The target is a GIL1/IRKI C-terminal domain-containing protein from Magnoliopsida.

Target sequence: MSHVRESSKLFTSLLLTLMRAARWDISAAVRSIEAATASGNENFTSATTSIVSTHHAKYALESYISRKIFQGFDHETFYMDGSLSLLINPDQFRRDCFTQFRDMKAMDPVELLGILPTCTFGKFCSKKYLAIVHPKMEESLFGELEQRRQVLAGNHPRSQFYGEFLGLAKAIWLLHLLAFSLDPAPCQFEASRGAEFHPQYMESVVKFSEGRPPGGQIVGFPVSPGFKLGNGLVIKARVYLVSRT

Starting binder sequence: MSVEGIIELINVIRGDDDEDWFFESIMEISLEDLAELVRLVARLRKKGYSRREILRRAREFLEEAERRR

Predicted starting complex, target first:
Amino acid sequence: MSHVRESSKLFTSLLLTLMRAARWDISAAVRSIEAATASGNENFTSATTSIVSTHHAKYALESYISRKIFQGFDHETFYMDGSLSLLINPDQFRRDCFTQFRDMKAMDPVELLGILPTCTFGKFCSKKYLAIVHPKMEESLFGELEQRRQVLAGNHPRSQFYGEFLGLAKAIWLLHLLAFSLDPAPCQFEASRGAEFHPQYMESVVKFSEGRPPGGQIVGFPVSPGFKLGNGLVIKARVYLVSRT
Amino acid sequence: MSVEGIIELINVIRGDDDEDWFFESIMEISLEDLAELVRLVARLRKKGYSRREILRRAREFLEEAERRR
């Protein structure tokens, strides 16, 4: 999990820095993300303030990336092939997951996809790149849509930016393989907007001077999912806390 | 300021014990200061400075930029 958090922070920092360099209105971008994620939620009464703090913007972007890349994680195949192989032989499926995890852990994803661009991991990367990097974003950051065109054609760009994305994608793919190599597989959970803070299951991304959040804090938005392992161990969800009143 | 230069800066920071501080600091500085930091890192890498020395100078730059705010 720490490798995923590092890769997520790295890619988020890179993307936000590039957006700043391209003179994006970061506050408007965050408001757009928040509006999209609130569509199935309660009162989106967050101030339509003209300014969003850099701290808020960073975690809102990380939340967006996390939501996109973790979409489908709870399915044993990440929804990539639609196979029913788990139903045929669950023990063999779990062993195959661990074997792939071990083998892929040592591989450079750029080299792997140069040789096998349409492997299951490659299809995962294509799907997630297109979900995370909007065409307007790619055009704004790079002046063209060449990377998007390559991905739509079943290829993988050789750019440094796409290589950094592959670092994040590999980290998530390895986490998924490890999760489904376990019996039972971990139970993924995400903190709901507006939920009370529960320190057994959640950790705040914002540090407080008292070392813990003040009373009355609620979840403003989830940043990354948590996991309950079969042995009762909890990997806490990360949340951005806000004051209710 | 180029995409490649930004990636180089991010990769120098990657794995440092203070990477969180570095990432937060580069988000807070002005675009002019960010461009200068990118140029500084590129120059030091060309001159063959160690990663450790580059990070020390980057920290000094960021701390000075923070004081100007």
């Amino acid at each position: 999990m720490s490798h995923v958090r590092e890769s997520s922070k790295l890619f988020t920092s890179l993307l936000l820095t590039l957006m700043r360099a391209a003179r994006w209105d970061i506050s408007a971008a965050v408001r757009s993300i928040e509006a999209a994620t609130a569509s199935g939620n309660e009162n989106f009464t967050s101030a339509t303030t003209s300014i969003v703090s850099t701290h808020h913007a960073k975690y809102a972007l990380e939340s967006y990336i996390s939501r996109k890349i973790f979409q489908g994680f709870d399915h044993e195949t990440f929804y990539m092939d639609g196979s029913l192989s788990l139903l045929i032989n669950p023990d063999q499926f779990r062993r195959d997951c661990f074997t792939q995890f071990r083998d892929m852990k040592a591989m450079d994803p750029v080299e792997l996809l140069g040789i096998l661009p349409t492997c299951t991991f490659g299809k995962f990367c294509s799907k997630k790149y297109l979900a995370i990097v909007h065409p307007k974003m790619e055009e704004s950051l790079f002046g063209e849509l060449e990377q998007r065109r390559q991905v739509l054609a079943g290829n993988h760009p050789r750019s440094q930016f796409y290589g950094e994305f592959l670092g994040l994608a590999k980290a998530i793919w390895l986490l998924h393989l490890l999760a489904f190599s376990l019996d039972p597989a971990p139970c993924q959970f995400e903190a709901s907007r507006g939920a009370e803070f529960h320190p057994q299951y959640m950790e705040s991304v914002v540090k407080f001077s008292e070392g813990r959040p003040p009373g009355g804090q609620i979840v403003g938005f989830p940043v990354s999912p948590g996991f309950k392992l079969g042995n009762g161990l909890v990997i806490k969800a990360r949340v951005y806390l806000v004051s209710r009143t | 300021m180029s995409v490649e230069g930004i990636i180089e800066l991010i990769n120098v920071i990657r794995g440092d014990d203070d990477e969180d501080w570095f990432f937060e600091s580069i988000m807070e500085i002005s675009l002019e200061d960010l461009a200068e930091l990118v140029r500084l890192v590129a120059r030091l890498r060309k001159k063959g400075y160690s990663r450790r020395e580059i990070l020390r100078r980057a920290r000094e730059f960021l701390e000075e930029a923070e004081r100007r705010r």

All structures here, and all verdicts on whether a change strengthens, weakens or preserves binding, come from computation rather than measurement.

The first mutant combines I10M in the binder's first helix with M27W in its second, and is predicted to be harmful. One substitution replaces a branched side chain with a flexible one, and the other introduces a bulky ring. Neither the start nor the mutant can be placed reliably on the target, so contacts cannot explain the loss. The start remains the best design so far.

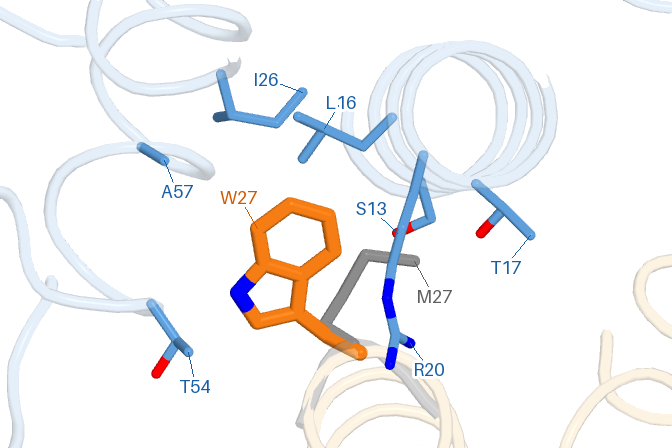
Binder substitution M27W near target L16, T17, R20 and T54, with the old side chain gray, the new one orange and the target's residues blue. Each close-up shows one of several predicted models, with close polar atoms joined by dashes; the text follows the consensus of the predictions, so the two can differ.

E4Q in the first helix, paired with E19M in the second, is predicted to be harmless. Removing these negative charges leaves the binder's placement uncertain and brings no advantage, so neither substitution is kept.

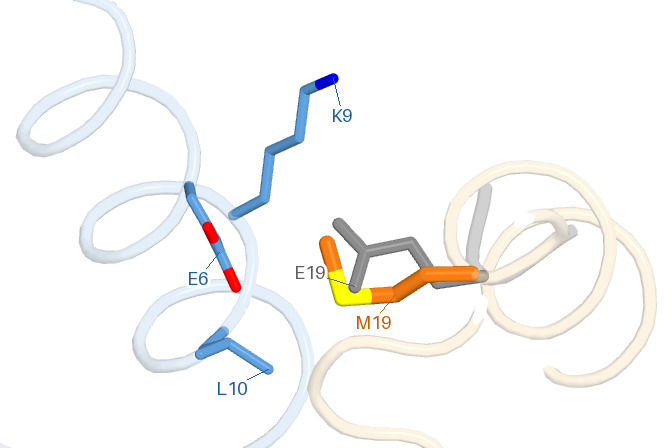
Binder substitution E19M with target E6, K9 and L10.

For I13L in the first helix and L31P in the third, the predicted effect is harmful. Proline lacks a backbone amide hydrogen and can disturb a helix, but with no dependable model of the complex and both changes made at once, the cause remains open.

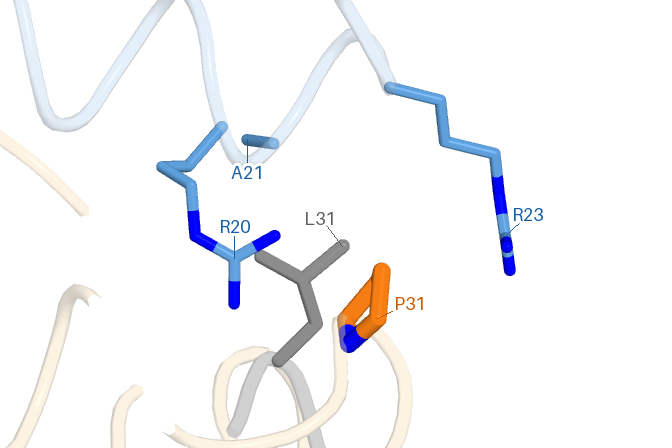
Binder substitution L31P with target R20, A21 and R23.

M1D, at the binder's amino terminus, together with D20N in the second helix, is also predicted to be harmful. The pair adds a negative charge at one site and removes it from another. The binding mode is still unresolved, and the mutant is set aside.

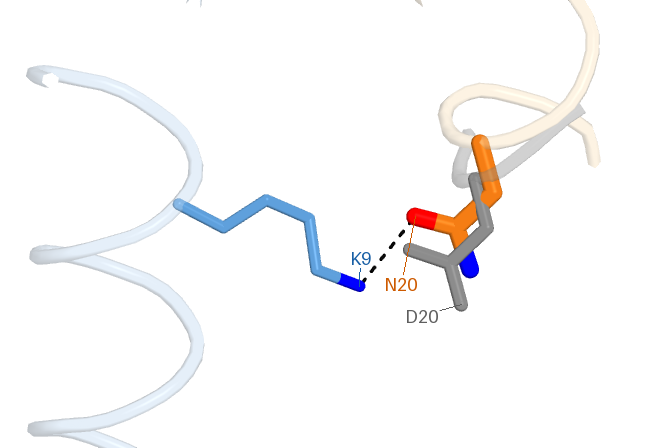
Binder substitution D20N with target K9.

On its own, E19M is predicted to be harmless. There are still no trustworthy contacts, but the starting design seems indifferent to whether this side chain is acidic or nonpolar. The glutamate stays.

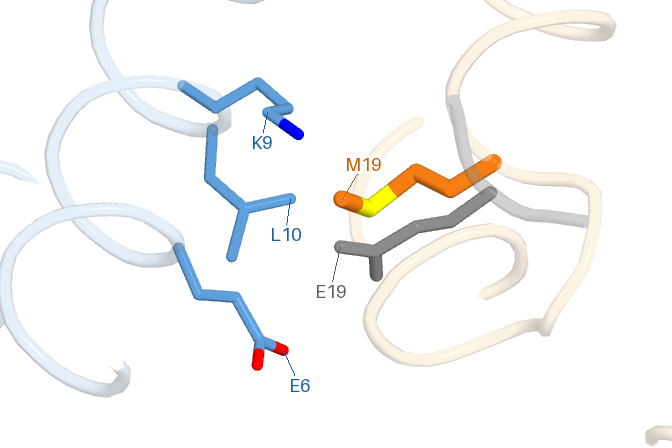
Binder substitution E19M alone, with target E6, K9 and L10.

The mutant carrying I6A and E28D is predicted to be harmful. Both substitutions shorten a helical side chain, removing hydrophobic surface from the first helix and drawing a carboxylate closer to the backbone of the second. Either could matter, and the uncertain placement offers no way to choose.

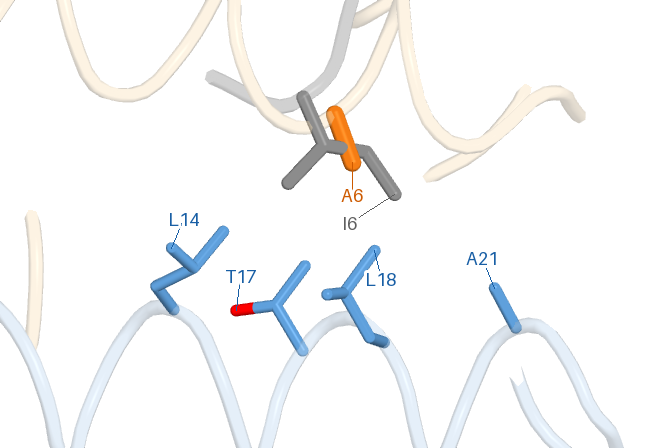
Binder substitution I6A with target L14, T17, L18 and A21.

Combining D20V and M27F, both in the second helix, gives a harmful prediction. The helix loses a charge and gains an aromatic ring, yet this greater hydrophobicity does not produce a well-defined complex.

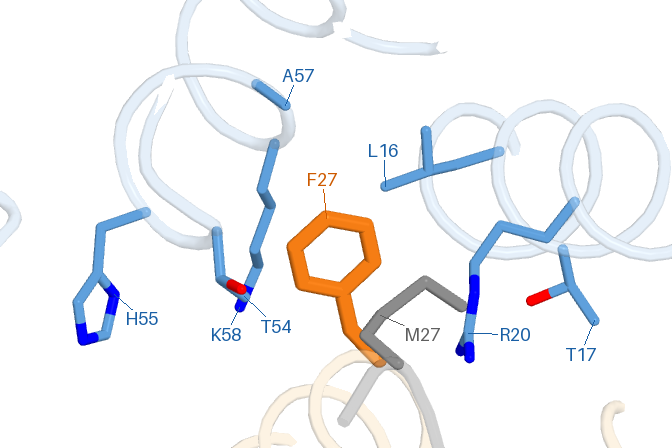
Binder substitution M27F with target L16, T17, R20, T54 and K58.

V3L with I6R is predicted to be harmful as well. These residues lie about a turn apart in the first helix, and the arginine puts a charge on a previously nonpolar patch. That may be the cost, although no reliable contacts confirm it.

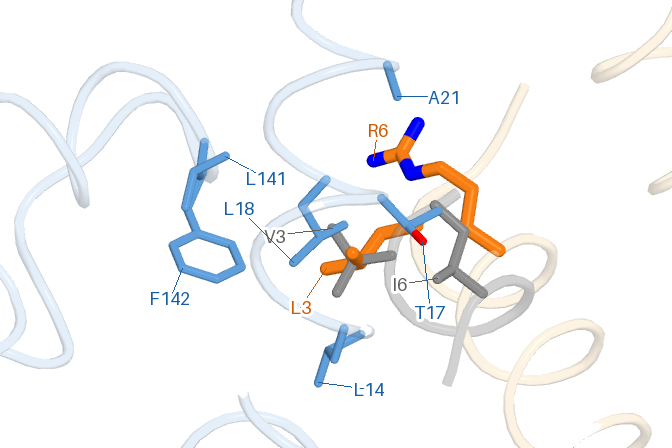
Binder substitutions V3L and I6R with target L14, T17, L18, L141 and F142.

The single substitution D20T is predicted to be harmful. The complex remains ill-defined, but here the loss belongs to one position. Threonine is polar and uncharged, which suggests that polarity alone cannot stand in for the aspartate.

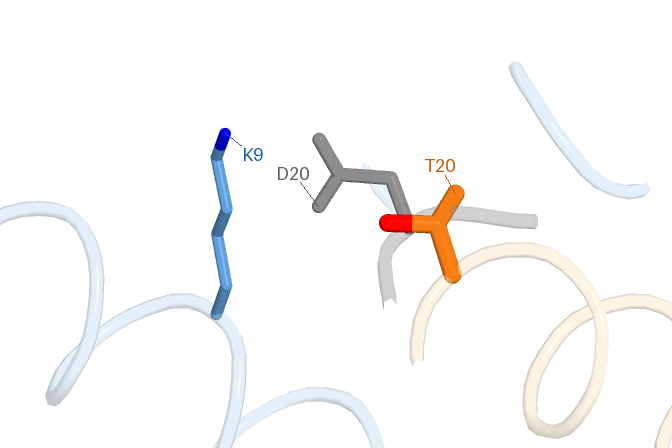
Binder substitution D20T with target K9.

D20M joined with E28D is likewise predicted to be harmful, again without a settled binding mode. Asparagine, valine, threonine and methionine at binder position 20 have now all appeared in poorer mutants. Loss of the negative charge is a plausible common cause, though only threonine was tested alone.

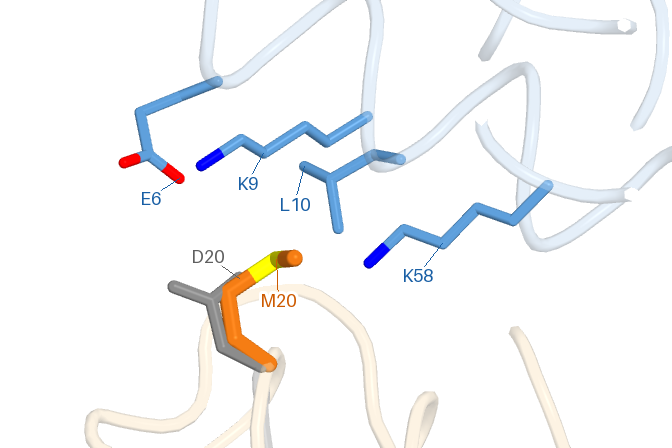
Binder substitution D20M with target E6, K9, L10 and K58, the old binder laid onto the new pose.

When E19M is paired with M27R, the mutant is predicted to be harmful. No contacts can be trusted, but E19M alone made little difference, so suspicion falls on the long, positively charged arginine. The start is still the best design so far.

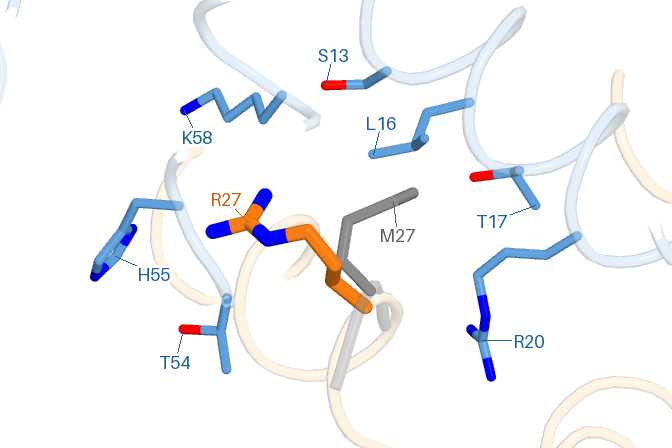
Binder substitution M27R with target S13, L16, R20, T54 and K58.

F23L, in the second helix, is predicted to be very helpful. With phenylalanine the binder had no clear position on the target; with leucine it has one, and L23 rests against target K9 and S13. Leucine keeps the site hydrophobic while taking up less room. It probably fits beside the lysine's hydrocarbon stem and the small serine more easily than a rigid ring can, letting the helix lie close. This mutant becomes the best design so far.

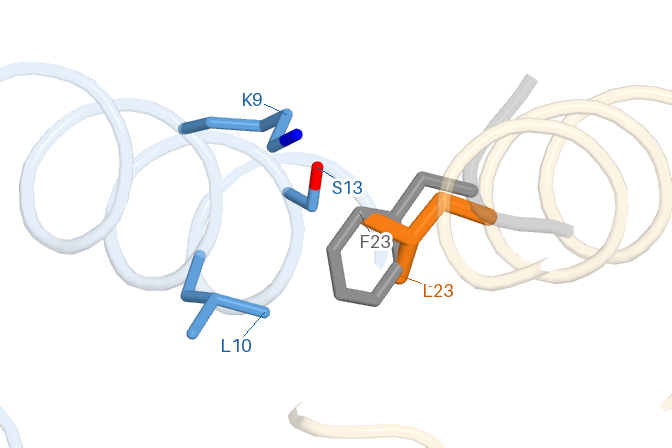
Binder substitution F23L with target K9, L10 and S13.

On that background, E24D with M27L in the same helix is predicted to be helpful. Binder E24 only grazed target H55 and K58, whereas the shorter D24 forms a salt bridge with K58. Binder M27 lay against target L16, T54 and K58. L27 gives up the K58 contact but keeps those with L16 and T54, along with a backbone hydrogen bond to target R20.

The two changes may cooperate, with the compact leucine filling the nonpolar site and leaving the lysine free to meet the aspartate. A preference for modest, nonpolar bulk would also fit the earlier results with tryptophan, phenylalanine and arginine at position 27. Neither substitution is tested alone, so they share the credit, and both are carried forward.

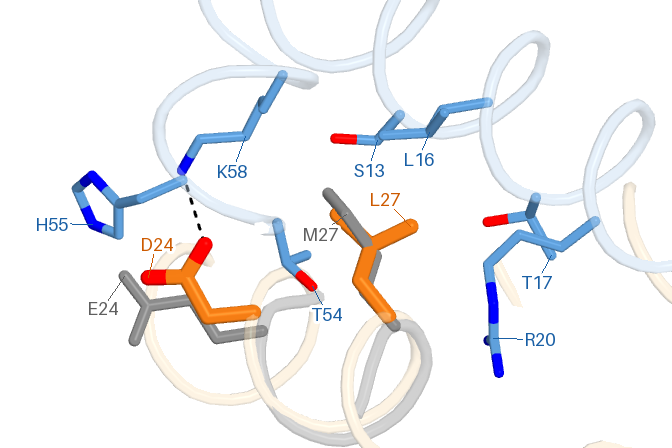
Binder substitutions E24D and M27L with target L16, R20, T54, H55 and K58.

The next mutant, V3S in the first helix with L31F in the third, is predicted to be very harmful. In the best design so far, binder V3 nestles against target L18 and F142, and binder L31 lies along target R20 and R23. After the substitutions, the binder can no longer be placed with confidence. Serine is a poor partner for a hydrophobic patch, and phenylalanine may be too bulky beside the arginines. Either could account for the loss, and both are dropped.

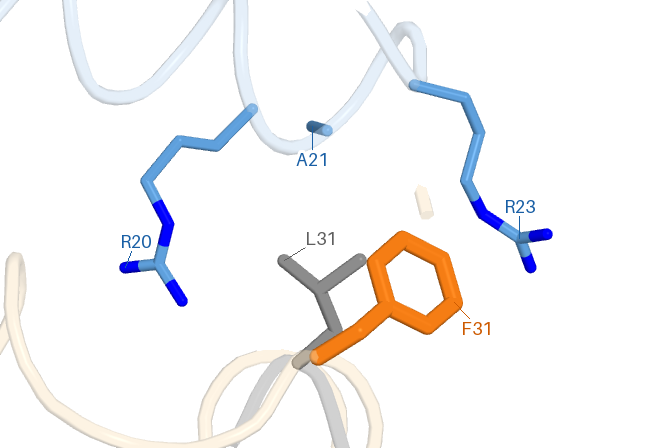
Binder substitution L31F with target R20, A21 and R23.

E8S and N11R, both in the first helix, are together predicted to be helpful. Binder position 8 makes no lasting contact with the target as either glutamate or serine. Binder N11 formed a hydrogen bond to target E164, while R11 makes a salt bridge with E164 and also reaches target Q160 with a hydrogen bond. The arginine's length and charge make it the likelier source of the gain, though removing a nearby negative charge at position 8 could contribute. Both substitutions are kept.

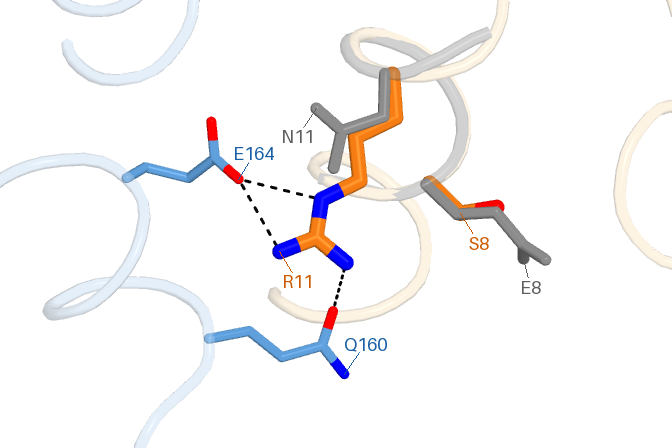
Binder substitutions E8S and N11R with target Q160 and E164.

This mutant is the best design overall. It carries E8S, N11R, F23L, E24D and M27L, has a confidently modelled interface, and is predicted to bind far better than the start.

Final binder sequence: MSVEGIISLIRVIRGDDDEDWFLDSILEISLEDLAELVRLVARLRKKGYSRREILRRAREFLEEAERRR

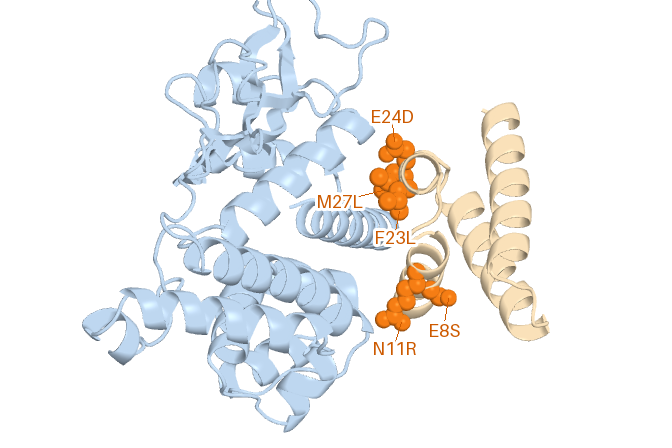
The whole final complex, with the target pale blue, the binder pale orange and the side chains that differ from the start as orange spheres.

For this largely helical site, the predictions favor aliphatic side chains flanked by complementary charges. In the binder's first helix, V3, I6, I7 and I10 together cover target L14, T17, L18, F142 and F161. In the second, leucine suits both position 23, against target K9 and S13, and position 27, against target L16, T17 and T54. Binder L31 lies along target R20 and R23, and the backbone at binder positions 26, 27 and 29 hydrogen-bonds to R20.

The favored charges are arginine at binder position 11 for target E164 and Q160, aspartate at 24 for target K58, and aspartate at 20 for target K9. That last salt bridge, seen in the final model, may explain why every mutant lacking D20 fared worse. Binder E19 also pairs with K9 but sits close to the like-charged target E6, a trade-off that may be why methionine was tolerated there in the starting design.

The predictions argue most directly against phenylalanine at binder position 23 and against losing the acid at 20. With less certainty, because the evidence comes from paired substitutions, they also disfavor aromatic or positively charged side chains at 27, small or polar ones at 3 and 6, and proline or phenylalanine at 31.